# Side-chain substitutions in a minibinder against S-adenosylmethionine decarboxylase proenzyme

The binder covered a mostly helical surface of S-adenosylmethionine decarboxylase proenzyme from Nitrososphaerota, where nonpolar side chains lay among arginines and lysines, with acidic residues on the adjoining loops.

Target sequence: MVWHHLMLDLYGCKLETLGDKSLARRIFKDLSRIIDLRMITEPVIIYYSGERDSSSGEGVSGFVIVAESHLSIHTDLRTNFASIDVYSCKEFDAEVVERYLIKVFGAERVERRFFLRGLKRSEVKSEVERQ

Starting minibinder, 94 residues: QGLMGQVSRVYRPFFRQAFSLIERFLEANPEVAEDEEISIDEFFRKVRAGLPEDDQFFIDFFKEELKERIPQFARGEGVMPLLRQAIAELRAWQ

This is the structural model for those sequences.
Amino acid sequence: MVWHHLMLDLYGCKLETLGDKSLARRIFKDLSRIIDLRMITEPVIIYYSGERDSSSGEGVSGFVIVAESHLSIHTDLRTNFASIDVYSCKEFDAEVVERYLIKVFGAERVERRFFLRGLKRSEVKSEVERQ
Amino acid sequence: QGLMGQVSRVYRPFFRQAFSLIERFLEANPEVAEDEEISIDEFFRKVRAGLPEDDQFFIDFFKEELKERIPQFARGEGVMPLLRQAIAELRAWQ
């Protein structure tokens, strides 16, 4: 079993989408249905306005635990930016997730990173047993 | 093979979720289910209007993915035979 970790950085997002906590909650619901994950907690979603100056940023931060691991979202209103993590032991279509998020945020550009994690978990157990 | 053969295996759960919403709509709106001439645009407009606000963007997104993945749905009129075929194919794979 391996974990699939999709990281999406969205640039040029529409400002009206970046400060909306109810939209973030809807995104978690939609993504769960699109890639067949089961939310097992209520999402935790906050509006963050840290420092009063520009260095701290302002936006929505949220995550939800799914049976397969987690989803997370973080936006930055000052840079029209959103970052999304999809972390799951279940295989999913990364391209559909990207297309959905581009449409939701009206993003002009997306950077995608993808990693498989936990590849050597069974090998670690076998090495311990040989010693 | 079939309409759903044009949708990758990992993407089929999305279609199943969306068709579940559509099936519930058709059960509640039999006059729409009987309209053999209804266009895809008018059909999805009615489905969207019958859903909770929370599901409206989801179904809008599905409409576009349906047309992209199954080009037969990109035609204008007569969507109901295609919907019945796709739903039947999905049920056969459960």

All structures and binding effects here were model predictions, and experiments might show something different.

At the start, binder helices 1 and 4 met over target Ile34 and Val96, and helix 4 formed salt bridges to target Lys29, Arg33, Asp93 and Arg99. Each round made one substitution in the working design, meaning the best binder so far, and was compared with it.

## Round 1: p.Phe61Met

Binder Phe61, in helix 4, rested against target Ile34, Val96, Arg99, Tyr100 and Lys103. With methionine, predicted affinity was far lower, and phenylalanine stayed. No reliable binding pose emerged, so there were no new contacts to interpret. A flexible chain probably could not replace the ring's broad, rigid surface.

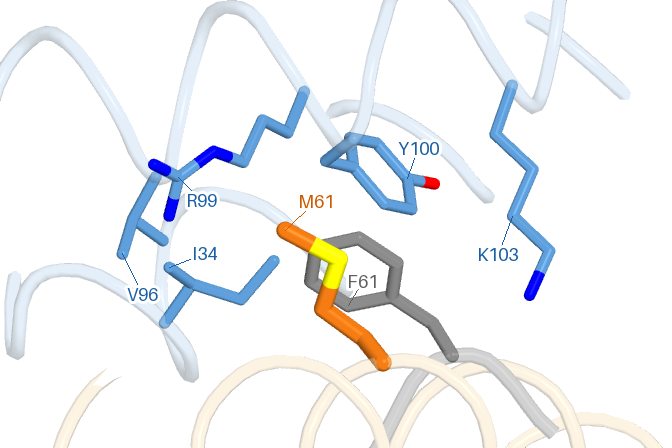
Binder p.Phe61Met, with the old side chain gray, the new one orange, and target Ile34, Val96, Arg99, Tyr100 and Lys103 blue. Only one of the repeated predictions is pictured each time, with dashes for its possible hydrogen bonds; a bond that most other predictions lack is treated as absent in the text.

## Round 2: p.Phe57Leu

A turn earlier in helix 4, Phe57 lay against target Tyr100, Lys103 and Val104. Leucine gave higher predicted affinity and entered the working design. It only grazed target Leu23, Arg26, Asp30 and Tyr100, and binder Val10 lost contact with target Glu91. These lighter contacts did not explain the gain, though the ring may have been too bulky here.

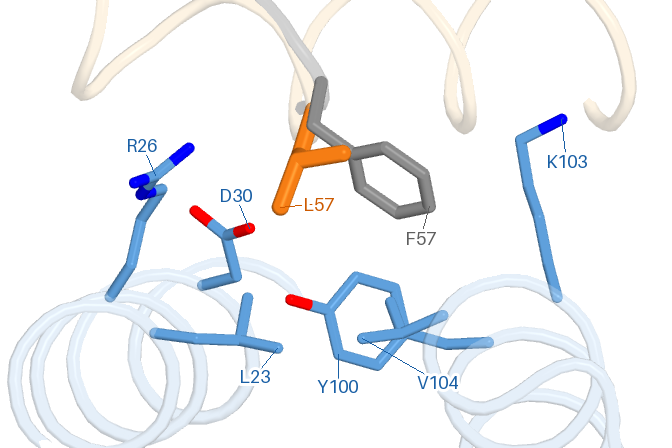
Binder p.Phe57Leu among target Leu23, Arg26, Asp30, Tyr100, Lys103 and Val104.

## Round 3: p.Phe61Leu

Leucine next replaced Phe61, the binder ring spanning target Ile34, Val96 and Tyr100. Predicted affinity was much lower, and the substitution was dropped. The binder could not be placed with confidence. As with methionine, nonpolar character alone seemed insufficient, suggesting that size and shape mattered.

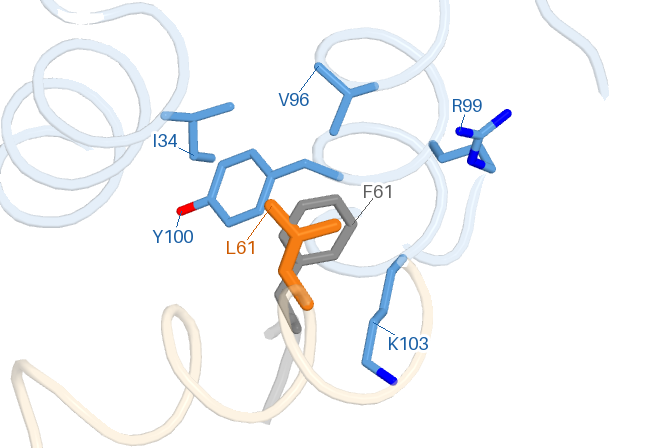
Binder p.Phe61Leu with target Ile34, Val96 and Tyr100.

## Round 4: p.Phe58Leu

Phe58 of binder helix 4 contacted target Asp30, Arg33 and Ile34. Leucine left predicted affinity about the same and was not adopted. It reached the same residues, while binder Val10 regained target Glu91 and binder Gln17 hydrogen-bonded to the backbone of target Arg33. This site apparently did not need an aromatic ring.

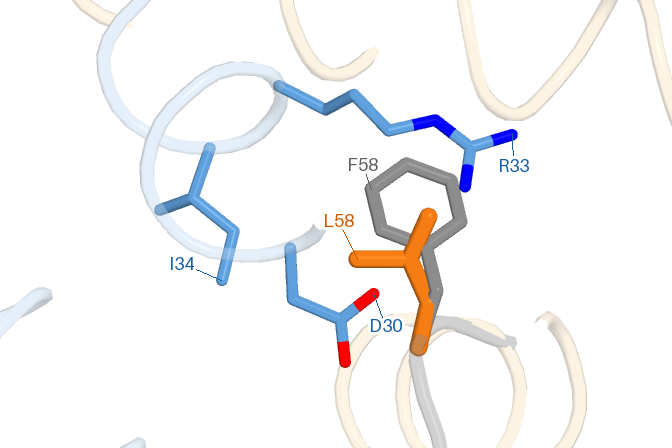
Binder p.Phe58Leu beside target Asp30, Arg33 and Ile34.

## Round 5: p.Glu64Arg

Binder Glu64, in helix 4, made only glancing contact with target Lys103. Reversing its charge lowered predicted affinity, so glutamate remained. The arginine put a positive charge near that lysine, and repulsion likely outweighed a new contact between binder Val10 and target Asp93.

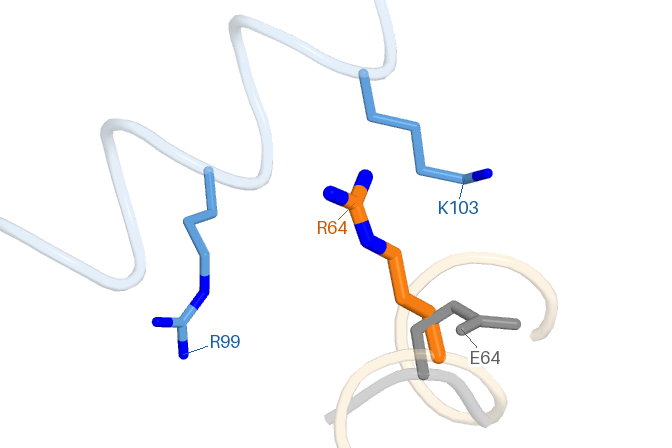
Binder p.Glu64Arg near target Arg99 and Lys103.

## Round 6: p.Phe61Trp

Tryptophan offered a larger ring where binder Phe61 met target Ile34, Val96, Arg99, Tyr100 and Lys103. Predicted affinity came out far lower, and the working design was unchanged.

The indole touched the same residues. Binder Gln17 even gained hydrogen bonds to target Asp36 and the Arg33 backbone, but binder Phe58 lost target Ile34. The extra bulk may have disturbed neighbouring packing. Together with methionine and leucine, this suggested a site closely matched to phenylalanine.

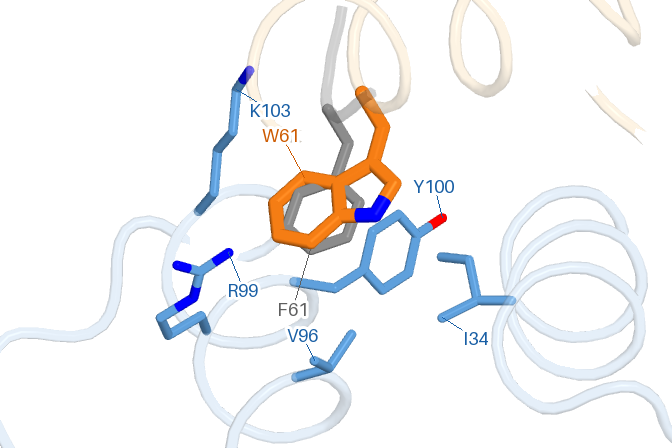
Binder p.Phe61Trp with target Ile34, Val96, Arg99, Tyr100 and Lys103.

## Round 7: p.Trp93Glu

Binder Trp93, in helix 6, had no consistent contact with the target. Predicted affinity was essentially unchanged with glutamate, which was not carried forward. The new residue also stayed off the interface, the likely reason it mattered little, although binder Val10 picked up target Glu91.

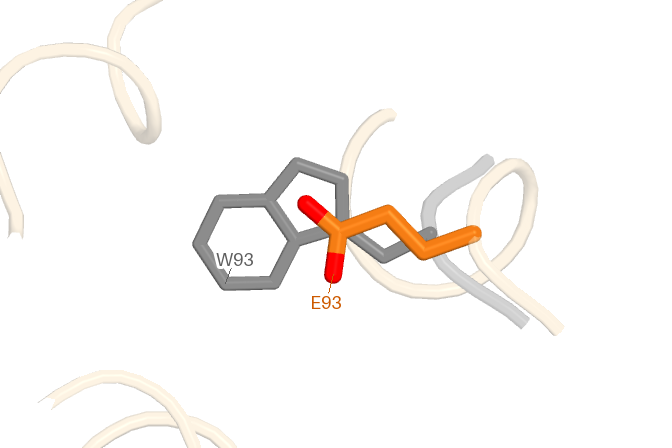
Binder p.Trp93Glu, with no target residue near enough to draw.

## Round 8: p.Phe14Leu

In binder helix 1, Phe14 sat against target Ile34. The leucine variant had lower predicted affinity and was set aside. Leucine merely brushed target Arg33 and Ile34, so it probably lacked the reach to cover this patch. Binder Val10 gained contact with target Asp93, evidently without compensating.

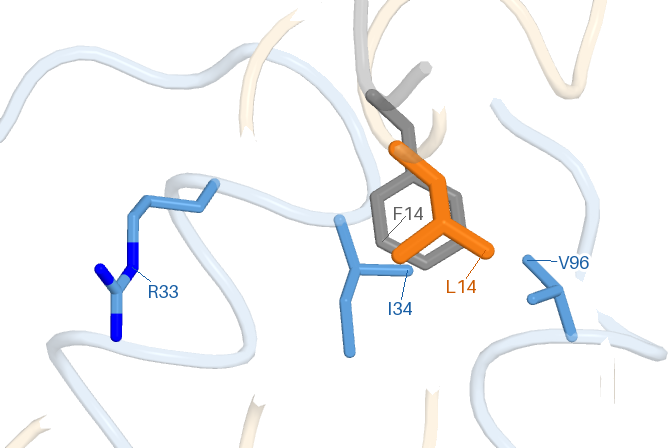
Binder p.Phe14Leu near target Arg33, Ile34 and Val96.

## Round 9: p.Gln17Trp

Binder Gln17, a turn further along helix 1, leaned on target Arg33. Tryptophan lowered predicted affinity, and glutamine was retained. The indole still met that arginine and binder Val10 gained target Glu91, but binder Phe58 lost target Ile34, as in round 6. A bulky group here may have unsettled the adjacent helix.

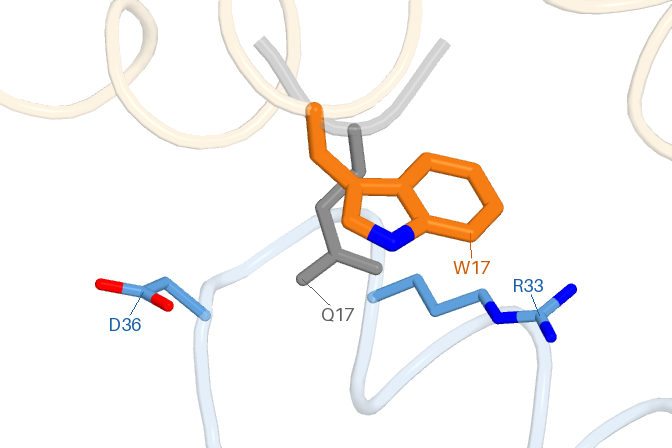
Binder p.Gln17Trp beside target Arg33 and Asp36.

## Round 10: p.Pro13Gly

Pro13 lay within binder helix 1, against target Asp36. Predicted affinity was higher with glycine, which joined Leu57 in the working design.

Glycine only skimmed target Arg33 and Asp36. However, binder Val10 now reached target Glu91 and Asp93, and binder Phe14 reached target Val96, while binder Phe61 lost target Lys103. Proline constrains the backbone and cannot donate a helical hydrogen bond, so its removal may have let helix 1 settle more closely.

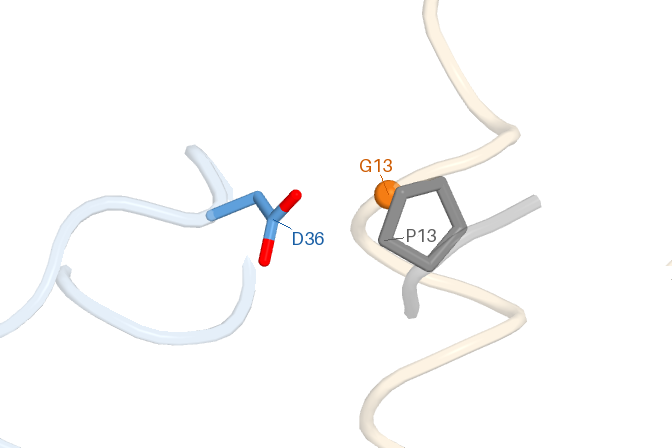
Binder p.Pro13Gly next to target Asp36.

## Round 11: p.Phe14Asp

Binder Phe14 now covered both target Ile34 and Val96. Aspartate made predicted affinity far lower and was rejected. It kept contact with the isoleucine but brought negative charge near target Asp93. Binder Val10 lost target Glu91 and Asp93, and binder Tyr11 lost a hydrogen bond to target Arg99. Repulsion probably compounded the loss of nonpolar coverage seen with leucine.

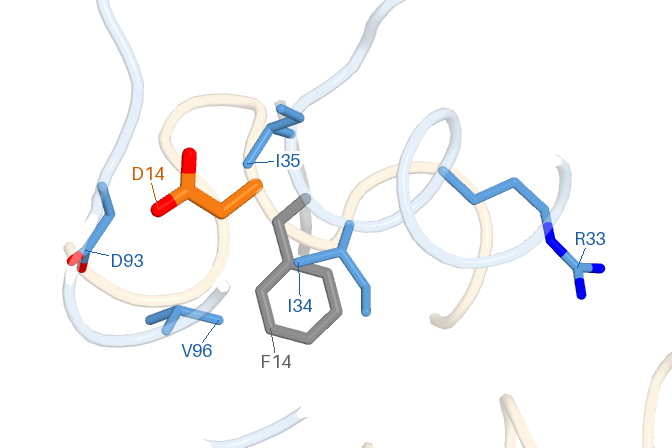
Binder p.Phe14Asp with target Ile34, Asp93 and Val96.

## Round 12: p.Glu53Trp

Glu53, early in binder helix 4, formed a salt bridge with target Arg26. Lower predicted affinity followed the change to tryptophan, so glutamate stayed. The ring lay against the arginine but could not pair with its charge, a likely cost. Binder Phe14 also lost target Val96, and binder Gln17 lost a hydrogen bond to target Asp36.

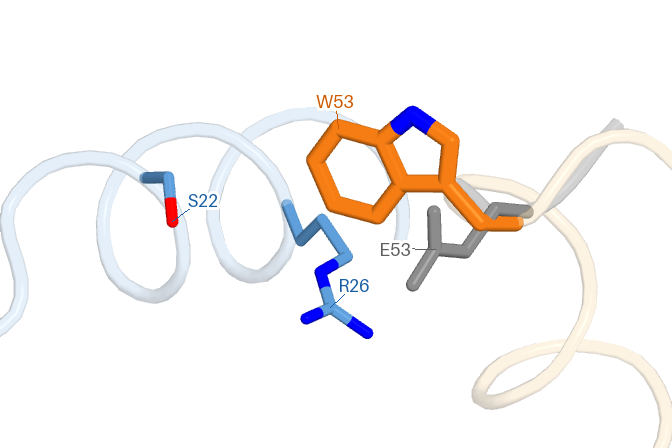
Binder p.Glu53Trp near target Ser22 and Arg26.

## Round 13: p.Asp54Trp

The next binder residue, Asp54, touched target Arg26 and formed a salt bridge with target Lys29. Here tryptophan gave much lower predicted affinity and was discarded. It contacted both residues without the charge pairing, and binder Phe14 and Gln17 suffered the same losses as in round 12. This basic patch seemed to favor negative charge over added surface.

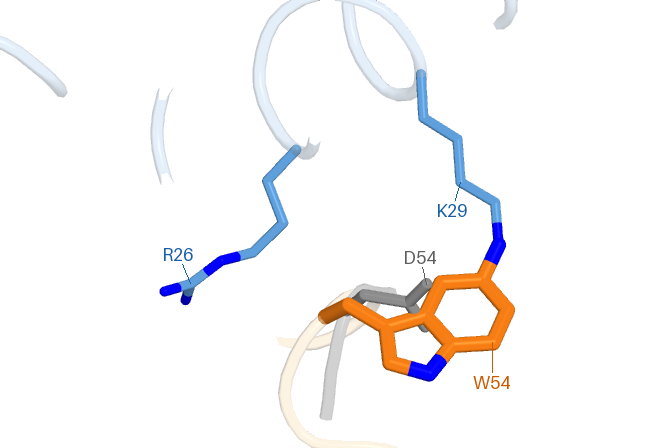
Binder p.Asp54Trp beside target Arg26 and Lys29.

## Round 14: p.Glu65Tyr

Further along binder helix 4, Glu65 made a salt bridge with target Arg99. Predicted affinity was far lower for tyrosine, which was not kept. It rested on target Val96, while binder Glu68 took over the salt bridge. Binder Phe14 lost that valine and binder Tyr11 lost its hydrogen bond to the arginine, so the new ring may have crowded out helix 1.

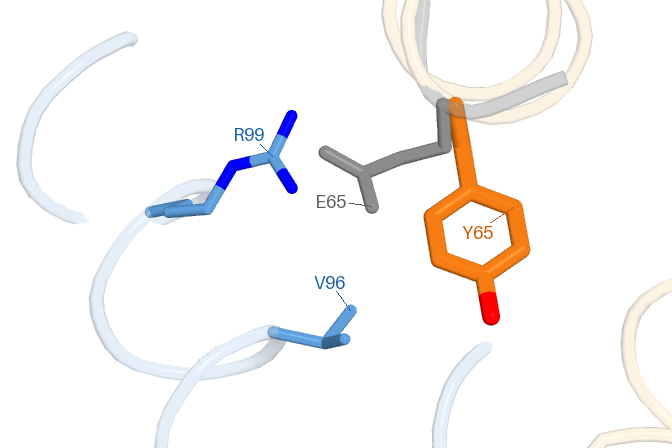
Binder p.Glu65Tyr with target Val96 and Arg99.

## Round 15: p.Arg16Met

Binder Arg16, in helix 1, formed a salt bridge with target Asp36. Predicted affinity hardly moved with methionine, and the working design kept arginine. Methionine made no lasting target contact. The bridge apparently contributed little, perhaps because water competed for both charges.

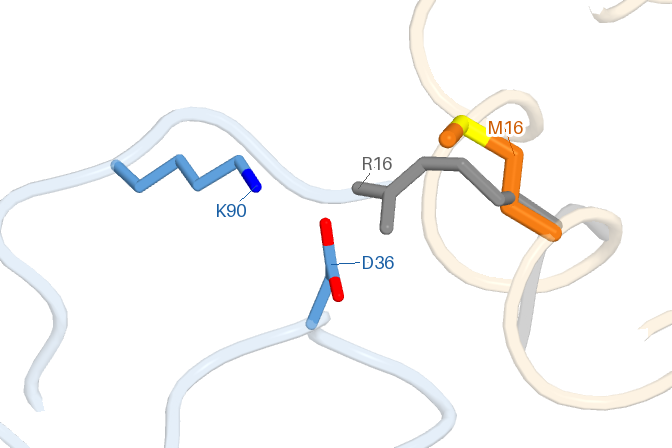
Binder p.Arg16Met near target Asp36 and Lys90.

## Round 16: p.Tyr11Leu

Tyr11 of binder helix 1 contacted target Asp93 and Val96 and hydrogen-bonded to target Arg99. Leucine brought higher predicted affinity and was carried forward. It preserved both packing contacts without the hydrogen bond. The contacts alone did not account for the gain, but a compact side chain may have fitted more easily.

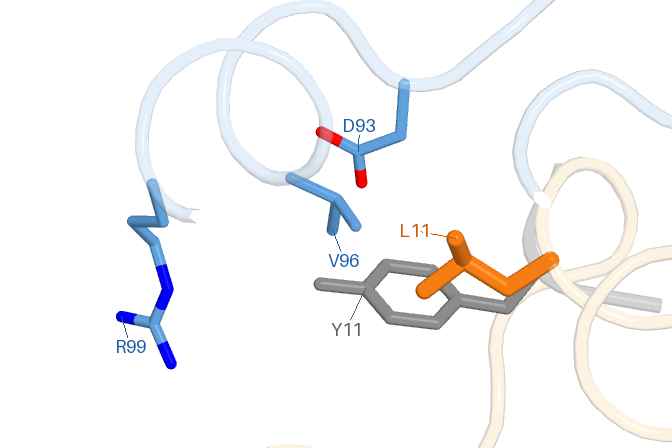
Binder p.Tyr11Leu beside target Asp93, Val96 and Arg99.

## Round 17: p.Asp54Trp

With Leu11 in place, tryptophan again replaced binder Asp54, which still touched target Arg26 and paired with target Lys29. Predicted affinity was far lower, and aspartate remained.

This time tryptophan only grazed target Arg33. The salt bridges from binder Glu53 to target Arg26 and from binder Asp55 to target Lys29 also disappeared. New contacts, including binder Leu57 with target Val104, suggested a shifted pose that failed to make up for the lost charge pairs.

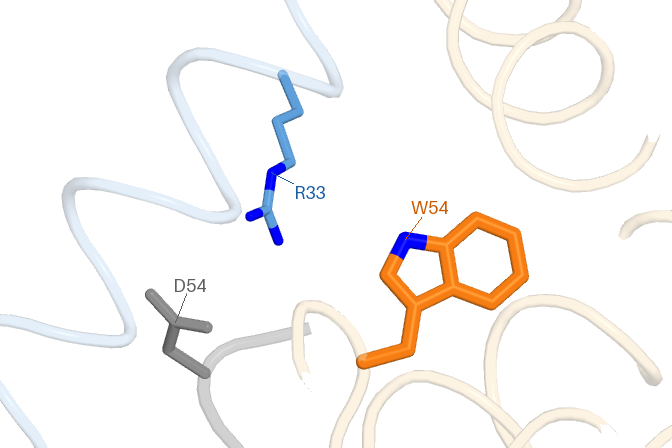
Binder p.Asp54Trp near target Arg33, with the old binder overlaid on the new pose.

## What the predictions favored

The best design combined p.Tyr11Leu/p.Pro13Gly/p.Phe57Leu and had far higher predicted affinity than the start.

Final sequence: QGLMGQVSRVLRGFFRQAFSLIERFLEANPEVAEDEEISIDEFFRKVRAGLPEDDQLFIDFFKEELKERIPQFARGEGVMPLLRQAIAELRAWQ

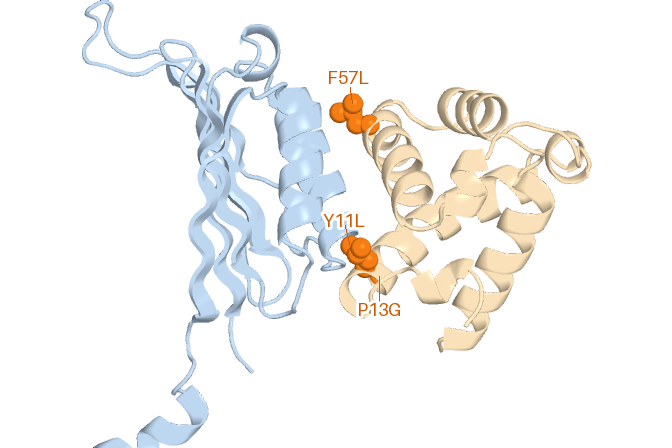
The final complex, with the target pale blue, the binder pale orange and side chains differing from the start as orange spheres.

The predictions favored a nonpolar centre, with phenylalanine at binder positions 14 and 61 covering target Ile34 and Val96. Around it, they preferred leucine at binder positions 11 and 57, glycine over proline at 13, and glutamine over tryptophan at 17. Position 58 accepted either phenylalanine or leucine.

They also favored acidic side chains along binder helix 4: Glu53 and Asp54 facing target Arg26 and Lys29, and binder Glu65 facing target Arg99. Binder Asp55 paired with target Lys29 and Arg33 but was never varied.

For predicted affinity, the things to avoid were replacing either central phenylalanine, trading the salt-bridging acids for bulky aromatics, and placing like charges beside target Asp93 or Lys103.